User: The target is the bacterial addiction module toxin RelE: MKVIVRAKAKDDIDDLFAWIAKDNSTVAIKMVVNVHAHINRLETDGLAHMGHAGTVAGTLELVVYPYIIVYKVYERREIVIISVVHGARNR

The starting design is a 68-residue minibinder: SDEEEDKRDYVVKPGLEGTLDMIWRNMRRLARKNGLSYKEARRVADERIKEIRKVLEKEEAERRRRQQ

Folding the sequences together gives this model.
């Protein structure tokens, strides 16, 4: 699978790091590592659908508590990471 | 430039190196946003990745042992 991270998703990950780092930079680093590792795992065949059906039709959601990676699987074996959101905020 | 590339979609590279590349770019972006120069931001990102790589390699080795 080809995994593409949209610019918005990169901004979301920057923002979540900055938010956590206000209180604890070690926790912020661990969260960012965990998020990127989960995104990377989606590249593996058979793992593209490990997220559950998202609230927006046609999307999947992969939980990396307390954050959610929102993505979509396209034909041609492409995955687009759309956003990374906090599960308790605005959801 | 680094800033122009940051505005584009990013194609994830496979494996451990792909994960580290994403984190490196993330750390550098944050350093730039915090006001560090181009050169300083890359240096900070390089140093951060050295630490993170050691942790990830250790976890990978431990995972392989448990699966055997």
């Amino acid at each position: 699978m080809k995994v593409i991270v949209r610019a918005k998703a990169k901004d979301d990950i920057d923002d979540l790091f900055a938010w956590i780092a206000k209180d604890n930079s070690t926790v912020a680093i661990k969260m960012v590592v965990n998020v990127h590792a989960h995104i990377n795992r989606l590249e593996t065949d058979g793992l593209a659908h490990m997220g559950h059906a998202g609230t927006v039709a046609g999307t999947l959601e992969l939980v990396v508590y307390p954050y959610i990676i929102v993505y979509k699987v396209y034909e041609r074996r492409e995955i687009v990471i759309i956003s990374v959101v906090h599960g308790a905020r605005n959801r | 430039s680094d800033e122009e590339e940051d505005k584009r979609d990013y194609v994830v590279k496979p494996g451990l190196e792909g994960t580290l590349d994403m984190i490196w770019r993330n750390m550098r972006r944050l350093a730039r946003k915090n006001g560090l120069s181009y050169k300083e931001a890359r240096r900070v990102a390089d140093e951060r990745i050295k630490e993170i790589r050691k942790v990830l390699e250790k976890e990978e080795a431990e995972r392989r042992r448990r699966q055997q």

Where do they meet?

Model: A binder loop runs along the target's first strand, pairing backbones with target Val3 and Val5. The binder's second and third helices lie against target helices that offer acidic Asp14, aromatic Phe17 and His36, and aliphatic Ile29 and Val33. Every structure and outcome here comes from prediction, with no measurement of binding behind it.

User: Pro14→Tyr in the binder loop: keep or toss, going by predicted binding?

Model: Toss; predicted binding worsens sharply. Binder Pro14 only grazes target Asn40 and Glu43, yet the tyrosine variant has no reliable placement. Proline restricts the backbone, so it may matter more for shaping the loop than for its contacts.

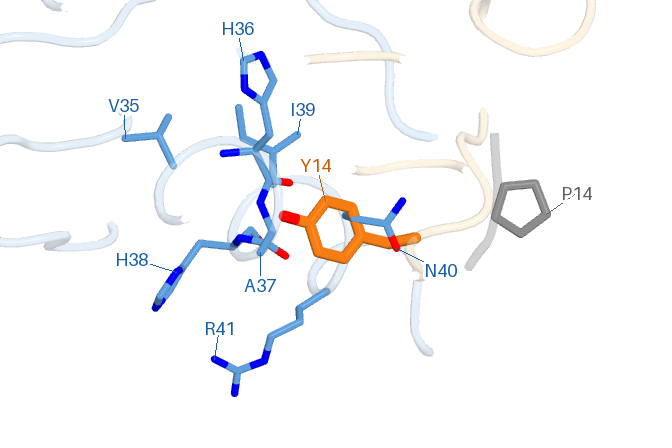
Pro14→Tyr overlaid on the incumbent's pose near target Ile39 and Asn40, with the old side chain gray, the new one orange and target residues blue. Only one of the repeated predictions is pictured each time, with dashes for its possible hydrogen bonds; the text goes by what most predictions agree on, which may be fewer bonds.

User: Which direction does predicted binding move with Lys13→Tyr, Lys33→Arg and Ile52→Lys together?

Model: Steeply downward. In the incumbent, the backbone of Lys13 hydrogen-bonds to target Asn40, Lys33 forms a salt bridge with target Asp14, and Ile52 rests on target Ile29 and Val33. The variant docks too uncertainly to show new contacts, and no one replacement can be blamed.

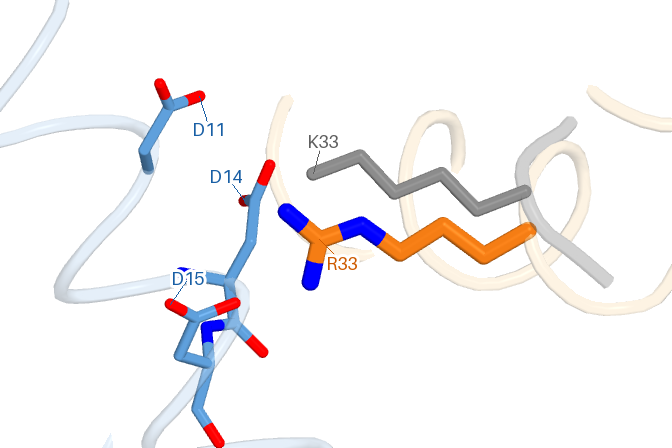
Lys33→Arg overlaid on the incumbent's pose beside target Asp11, Asp14 and Asp15.

User: Would the Pro14→Asn variant be preferred over the incumbent in the predictions?

Model: No, the incumbent is predicted to bind better. The light touch on target Asn40 and Glu43 again gives way to an uncertain pose. Asparagine is much smaller than tyrosine, so the loss of proline's rigidity looks a likelier shared cause than bulk.

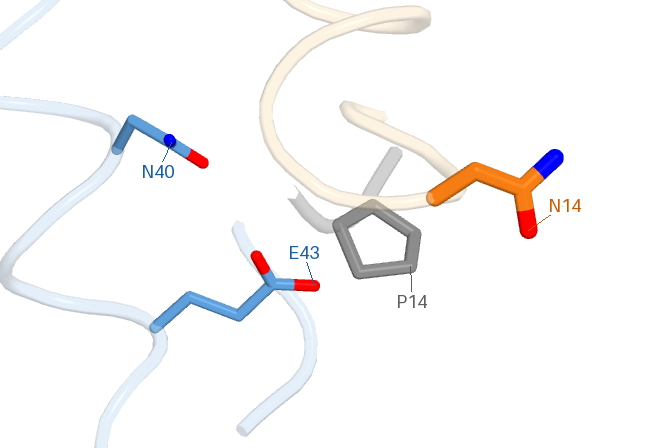
Pro14→Asn near target Asn40 and Glu43.

User: Is the variant with Arg29→Glu, Lys33→Ser and Leu56→Tyr predicted to be worse at binding?

Model: Yes, worse, and it lacks a dependable pose. Binder Arg29 and Lys33, on the second helix, both pair with target Asp14, while Leu56 on the third covers target Val33. Reversing one positive charge and removing another plausibly suits that acidic surface poorly, though the bulkier tyrosine could also contribute.

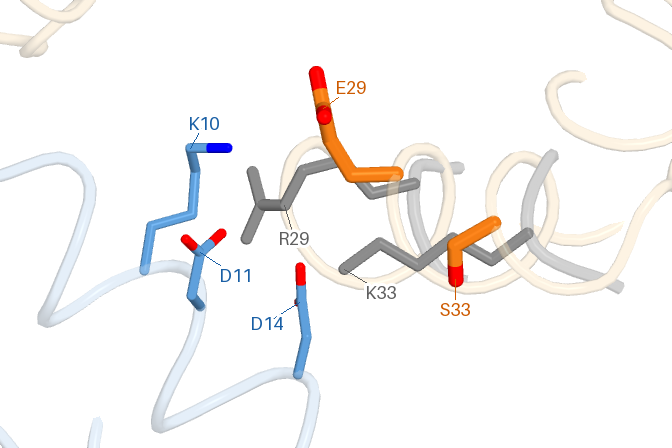
Arg29→Glu and Lys33→Ser beside target Lys10, Asp11 and Asp14.

User: Arg8→Lys, Tyr10→Phe and Lys33→His: keep or toss, as modelled?

Model: Toss; modelled binding worsens. In the loop, binder Lys8 retains the backbone hydrogen bond to target Lys10, and Phe10 keeps its hold on target Val5 while adding contact with that lysine. The mostly uncharged His33 loses the salt bridge to target Asp14, although binder Arg29 gains one with target Asp11. The lost bridge is a reasonable suspect, but it is not isolated.

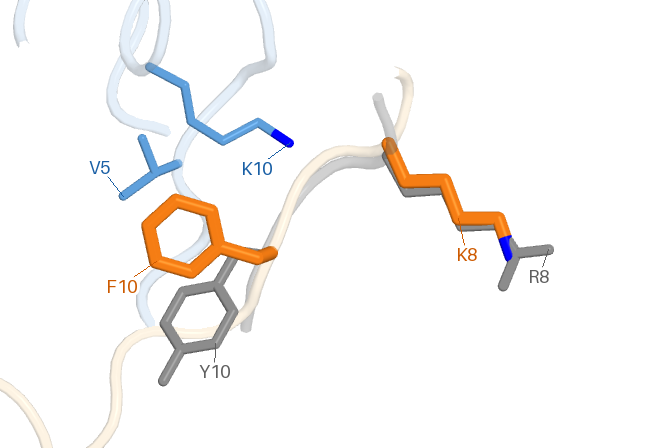
Tyr10→Phe and Arg8→Lys beside target Val5 and Lys10.

User: Which way does computed binding go with Asn26→Ser?

Model: Nowhere; it stays about flat. Asn26, on the binder's second helix, hydrogen-bonds to target Asp14 and leans on target His36, whereas the shorter serine only brushes them. Binder Lys33 also loses its bridge to Asp14, and Leu30 gains contact with target Ala18. That bridge is apparently dispensable here, which weakens the case against His33.

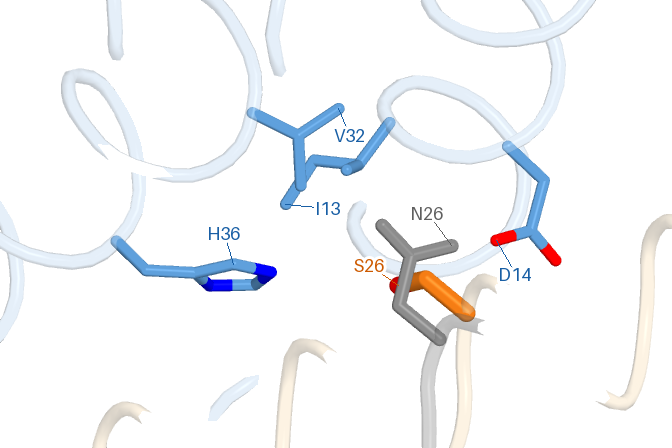
Asn26→Ser among target Ile13, Asp14, Val32 and His36.

User: Would the Ile52→Val variant be preferred for engaging the target?

Model: No; neither is predicted to bind better. One carbon shorter, valine keeps target Ile29 but lets go of target Val33. Its third-helix neighbors Glu51 and Val55 settle against Ile29, and binder Lys33 gains a bridge to target Asp11, which may compensate.

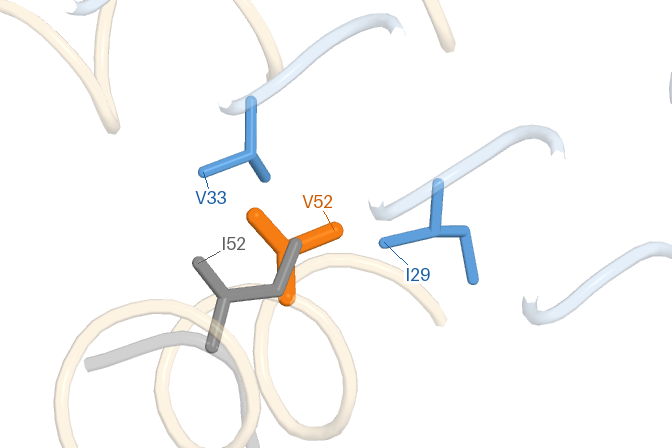
Ile52→Val facing target Ile29 and Val33.

User: Is the Met22→Tyr variant expected to bind worse than the incumbent?

Model: No, they are predicted to be comparable. Met22, on the second helix, lies against target His36 and Ile39; the tyrosine ring keeps His36 and trades Ile39 for target Val32. Binder Thr19 adds a hydrogen bond to His36, among other small shifts. The ring seems to fit without net benefit, and the starting design remains the incumbent.

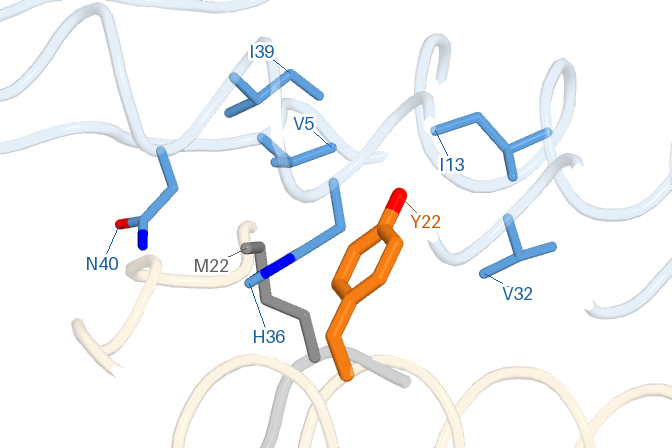
Met22→Tyr among target Val32, His36 and Ile39.

User: Tyr10→Thr: keep or toss, for predicted binding?

Model: Keep; predicted binding improves, and this becomes the incumbent. Threonine preserves the backbone pairing with target Val5. It gives up tyrosine's side-chain contact there, but touches and hydrogen-bonds to target Lys10. Binder Thr19 loses its hydrogen bond to target Asn40. Threonine favors extended backbones, so it may suit a segment that runs alongside a strand.

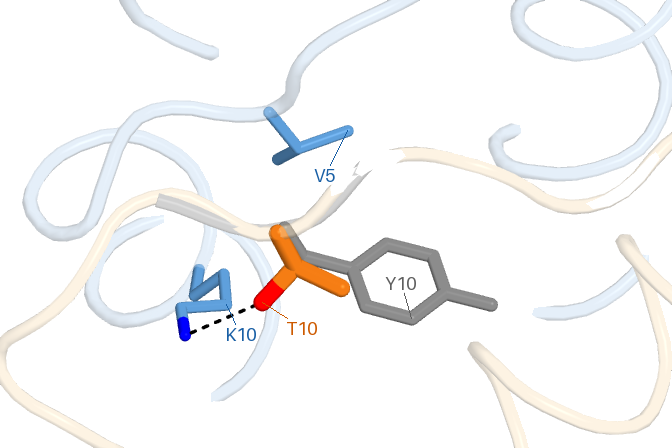
Tyr10→Thr beside target Val5 and Lys10.

User: Which direction does modelled binding move with Asp9→Lys?

Model: Far downward. Asp9, in the binder loop, sits against target Ile4 and Arg6 and hydrogen-bonds to the backbone of target Ala7. With lysine, no convincing pose emerges. It cannot accept that hydrogen bond and brings positive charge near Arg6, either of which could explain the drop.

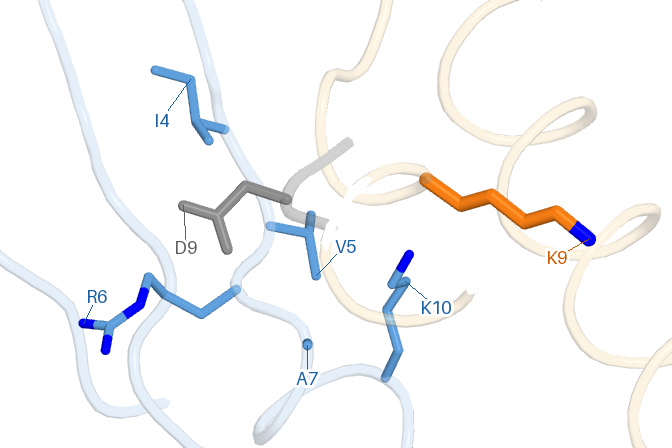
Asp9→Lys overlaid on the incumbent's pose near target Ile4, Arg6 and Ala7.

User: Would the predictions prefer the Asp46→Asn variant over the incumbent?

Model: No; predicted binding is about equal. This third-helix position makes no lasting contact with the target as either residue, so removing its charge probably matters little to the interface.

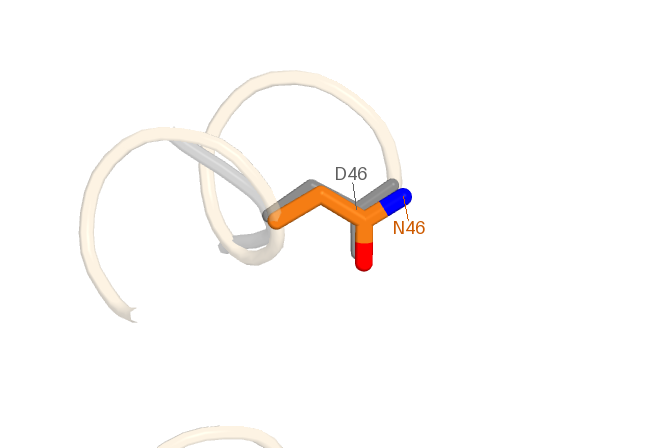
Asp46→Asn, with no target residue close enough to be drawn.

User: Is Met22→Tyr, now made alongside Thr10, predicted to bind worse than the incumbent?

Model: Yes, far worse, with no trustworthy pose. In this incumbent, binder Met22 touches target Val5 as well as His36, perhaps filling space that Tyr10 vacated. The earlier Tyr22 did not pack against Val5, so the ring may be unable to take on that job. A replacement tolerated in one background can be costly in another.

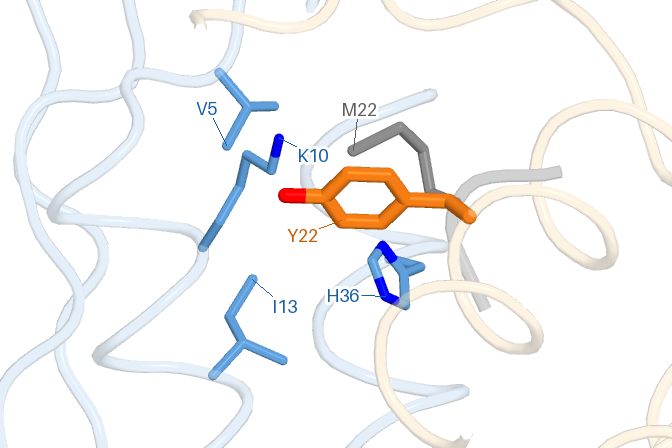
Met22→Tyr near target Val5, Ile13 and His36.

User: Gly18→His: keep or toss, by the computed result?

Model: Toss; computed binding falls a long way. Gly18, early in the binder's second helix, only skims target Asn40, and the histidine variant cannot be placed with confidence. There may be no room for a ring, or the backbone may need glycine's freedom.

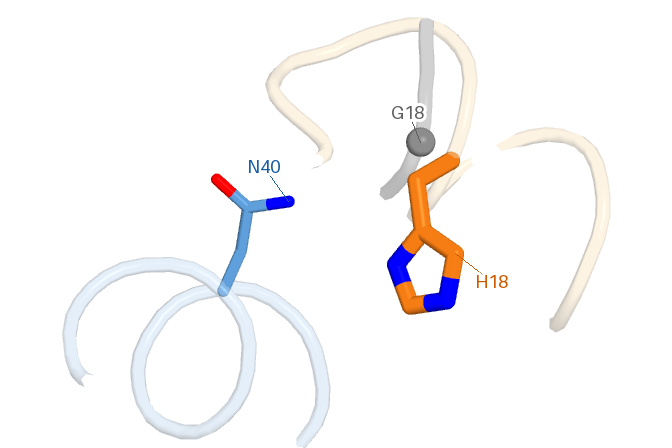
Gly18→His overlaid on the incumbent's pose near target Asn40.

User: Where does predicted binding go with Thr19→Ser?

Model: It stays roughly level. Binder Thr19 rests on target His36; lacking the methyl group, serine barely reaches His36 and Asn40. Binder Ile23 gains contact with target Val32, and Asn26 with target Asp14. The methyl appears unnecessary.

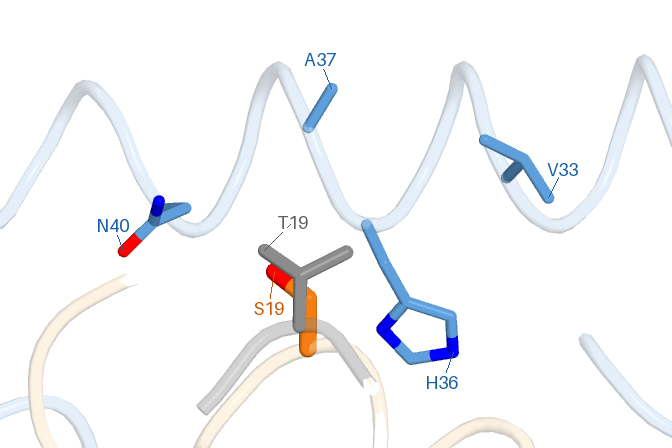
Thr19→Ser near target His36, Ala37 and Asn40.

User: Would the Leu56→Met variant be preferred, as modelled?

Model: No; neither has the edge in modelled binding. Both hydrophobic side chains cover target Val33 from the third helix, although binder Ile52 slips off that valine in the variant. Either seems adequate for this nonpolar spot.

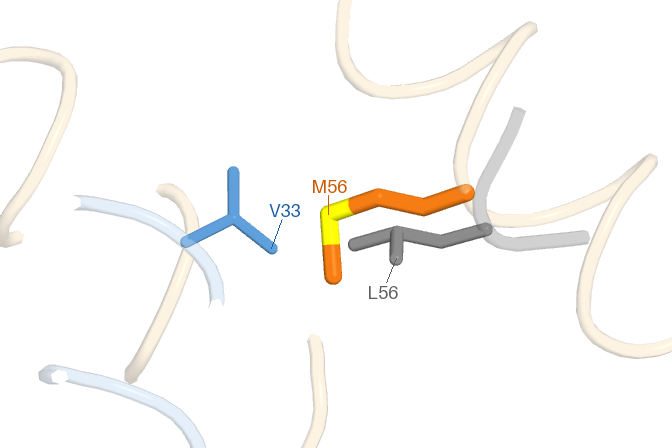
Leu56→Met against target Val33.

User: Is the variant with Val12→Leu, Thr19→Gly and Ile52→Arg predicted to be worse at binding?

Model: No, it is predicted to be far better, and becomes the incumbent with all three. Binder Leu12 keeps valine's backbone pairing and packing with target Val3 and also reaches target His36. Gly19 exchanges side-chain packing on His36 for a backbone hydrogen bond, and binder Gly15 adds another. Arg52 keeps target Ile29 but loses Val33. Binder Met22 shifts from target Val5 to Ile13, and Ile23 from target Val33 to Ile29.

A longer side chain in the loop and none at position 19 may let the binder settle closer around His36, but this variant cannot apportion the credit.

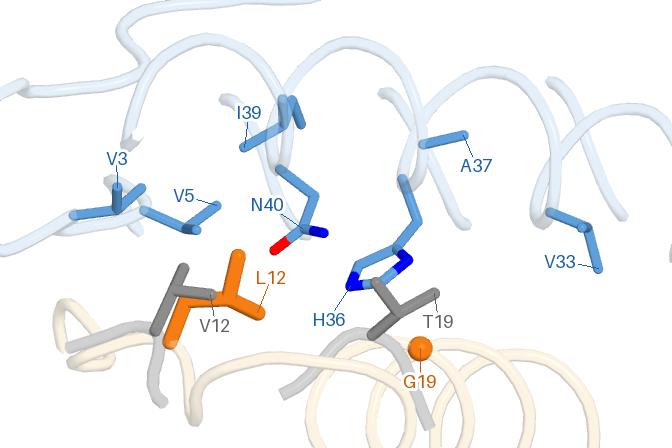
Val12→Leu and Thr19→Gly near target Val3, Val5, His36 and Ile39.

User: Pro14→Lys: keep or toss, on the prediction?

Model: Toss; predicted binding is much weaker. Binder Pro14 now just grazes target Glu43. Lysine might in principle pair with that acid, but the variant finds no settled pose. Aromatic, small polar and charged replacements all fare worse here, supporting a structural role for proline.

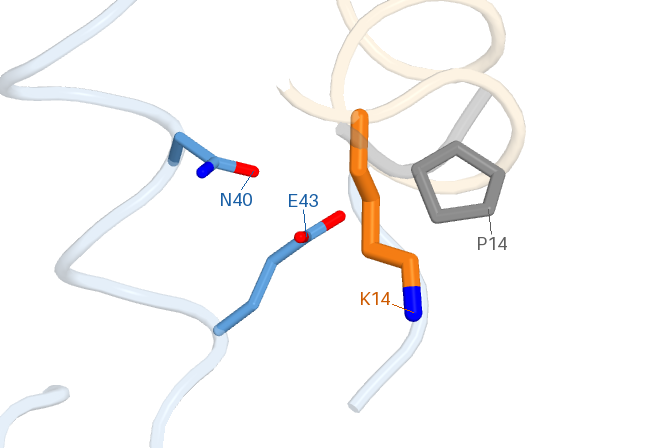
Pro14→Lys overlaid on the incumbent's pose near target Asn40 and Glu43.

User: Which direction does predicted binding move with Arg52→Ile?

Model: Upward, making this the incumbent. Both residues touch target Ile29, but a branched hydrocarbon probably suits that nonpolar surface better than a long charged chain. Binder Leu12 gains target Ile39 and Asn40, and the backbone of binder Lys13 bonds to target His36. Some loop contacts go, including binder Asp9's salt bridge to target Arg6 and Thr10's hydrogen bond to target Lys10.

Since this restores the original isoleucine, the earlier gain belongs to Leu12, Gly19 or both.

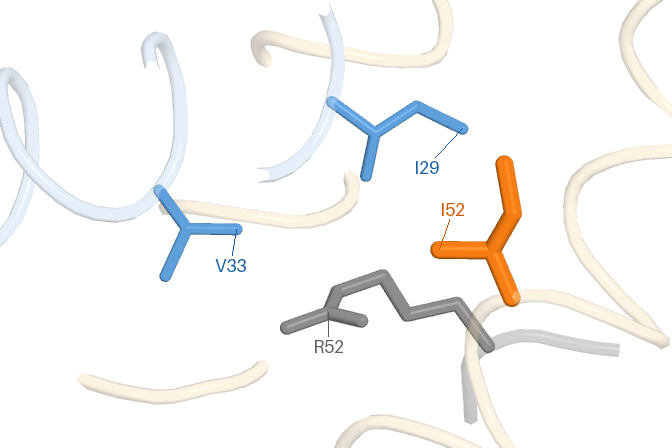
Arg52→Ile facing target Ile29 and Val33.

User: Would the Thr10→Trp variant be preferred over the incumbent?

Model: No, the incumbent is predicted to bind far better. Tryptophan keeps the backbone pairing with target Val5 and the contact with target Lys10, and adds packing on Val5. Binder Asp9 and Val11 also gain contacts, with target Ile4 and Lys2 respectively. These contacts do not explain the loss, though it agrees with threonine outperforming tyrosine here.

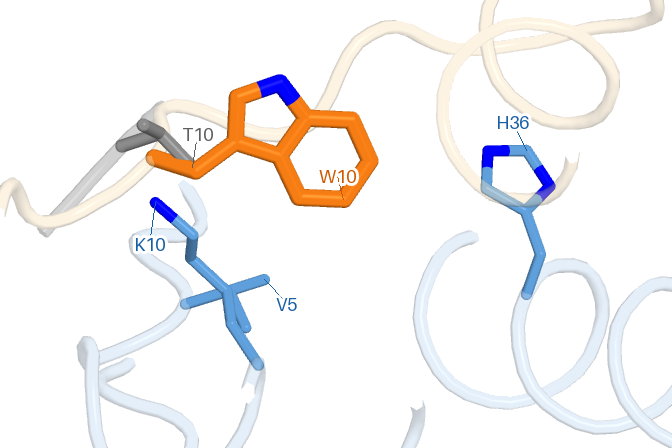
Thr10→Trp near target Val5, Lys10 and His36.

User: Which design is best overall, and what does this target want from a binder?

Model: The best carries Tyr10→Thr, Val12→Leu and Thr19→Gly. It has a confidently modelled interface and is predicted to bind far better than the start: SDEEEDKRDTVLKPGLEGGLDMIWRNMRRLARKNGLSYKEARRVADERIKEIRKVLEKEEAERRRRQQ

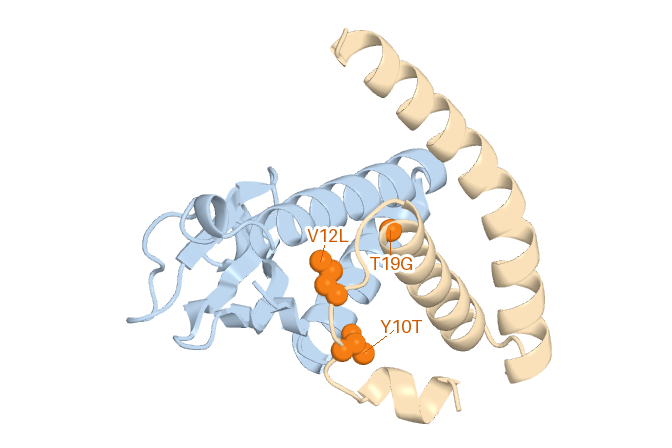
The whole final complex, with the target pale blue, the binder pale orange and side chains that differ from the start as orange spheres.

The predictions favor a binder loop that pairs with the target's first strand. That means Asp9 beside target Arg6 and Ala7, a compact threonine at position 10 opposite target Val5, and leucine at 12 reaching target Val3, Val5 and Ile39. They favor keeping Pro14 and Gly18, and having glycine at 19, where the backbone bonds to target His36, although Leu12 and Gly19 are only assessed together.

Along the binder's helices, flexible Met22 fits among target Ile13, Val32 and His36, while Met27 and Leu30 cover target Phe17. Binder Arg25, Arg29 and Lys33 meet the target's acidic Asp11, Asp14 and Asp15, though no variant changes one of these basic residues alone. Aliphatic side chains at 52 and 56 suit target Ile29 and Val33, with some latitude in shape.

The predictions argue against lysine at 9, large rings at 10, replacing Pro14, histidine at 18, tyrosine at 22 alongside Thr10, and arginine in place of isoleucine at 52.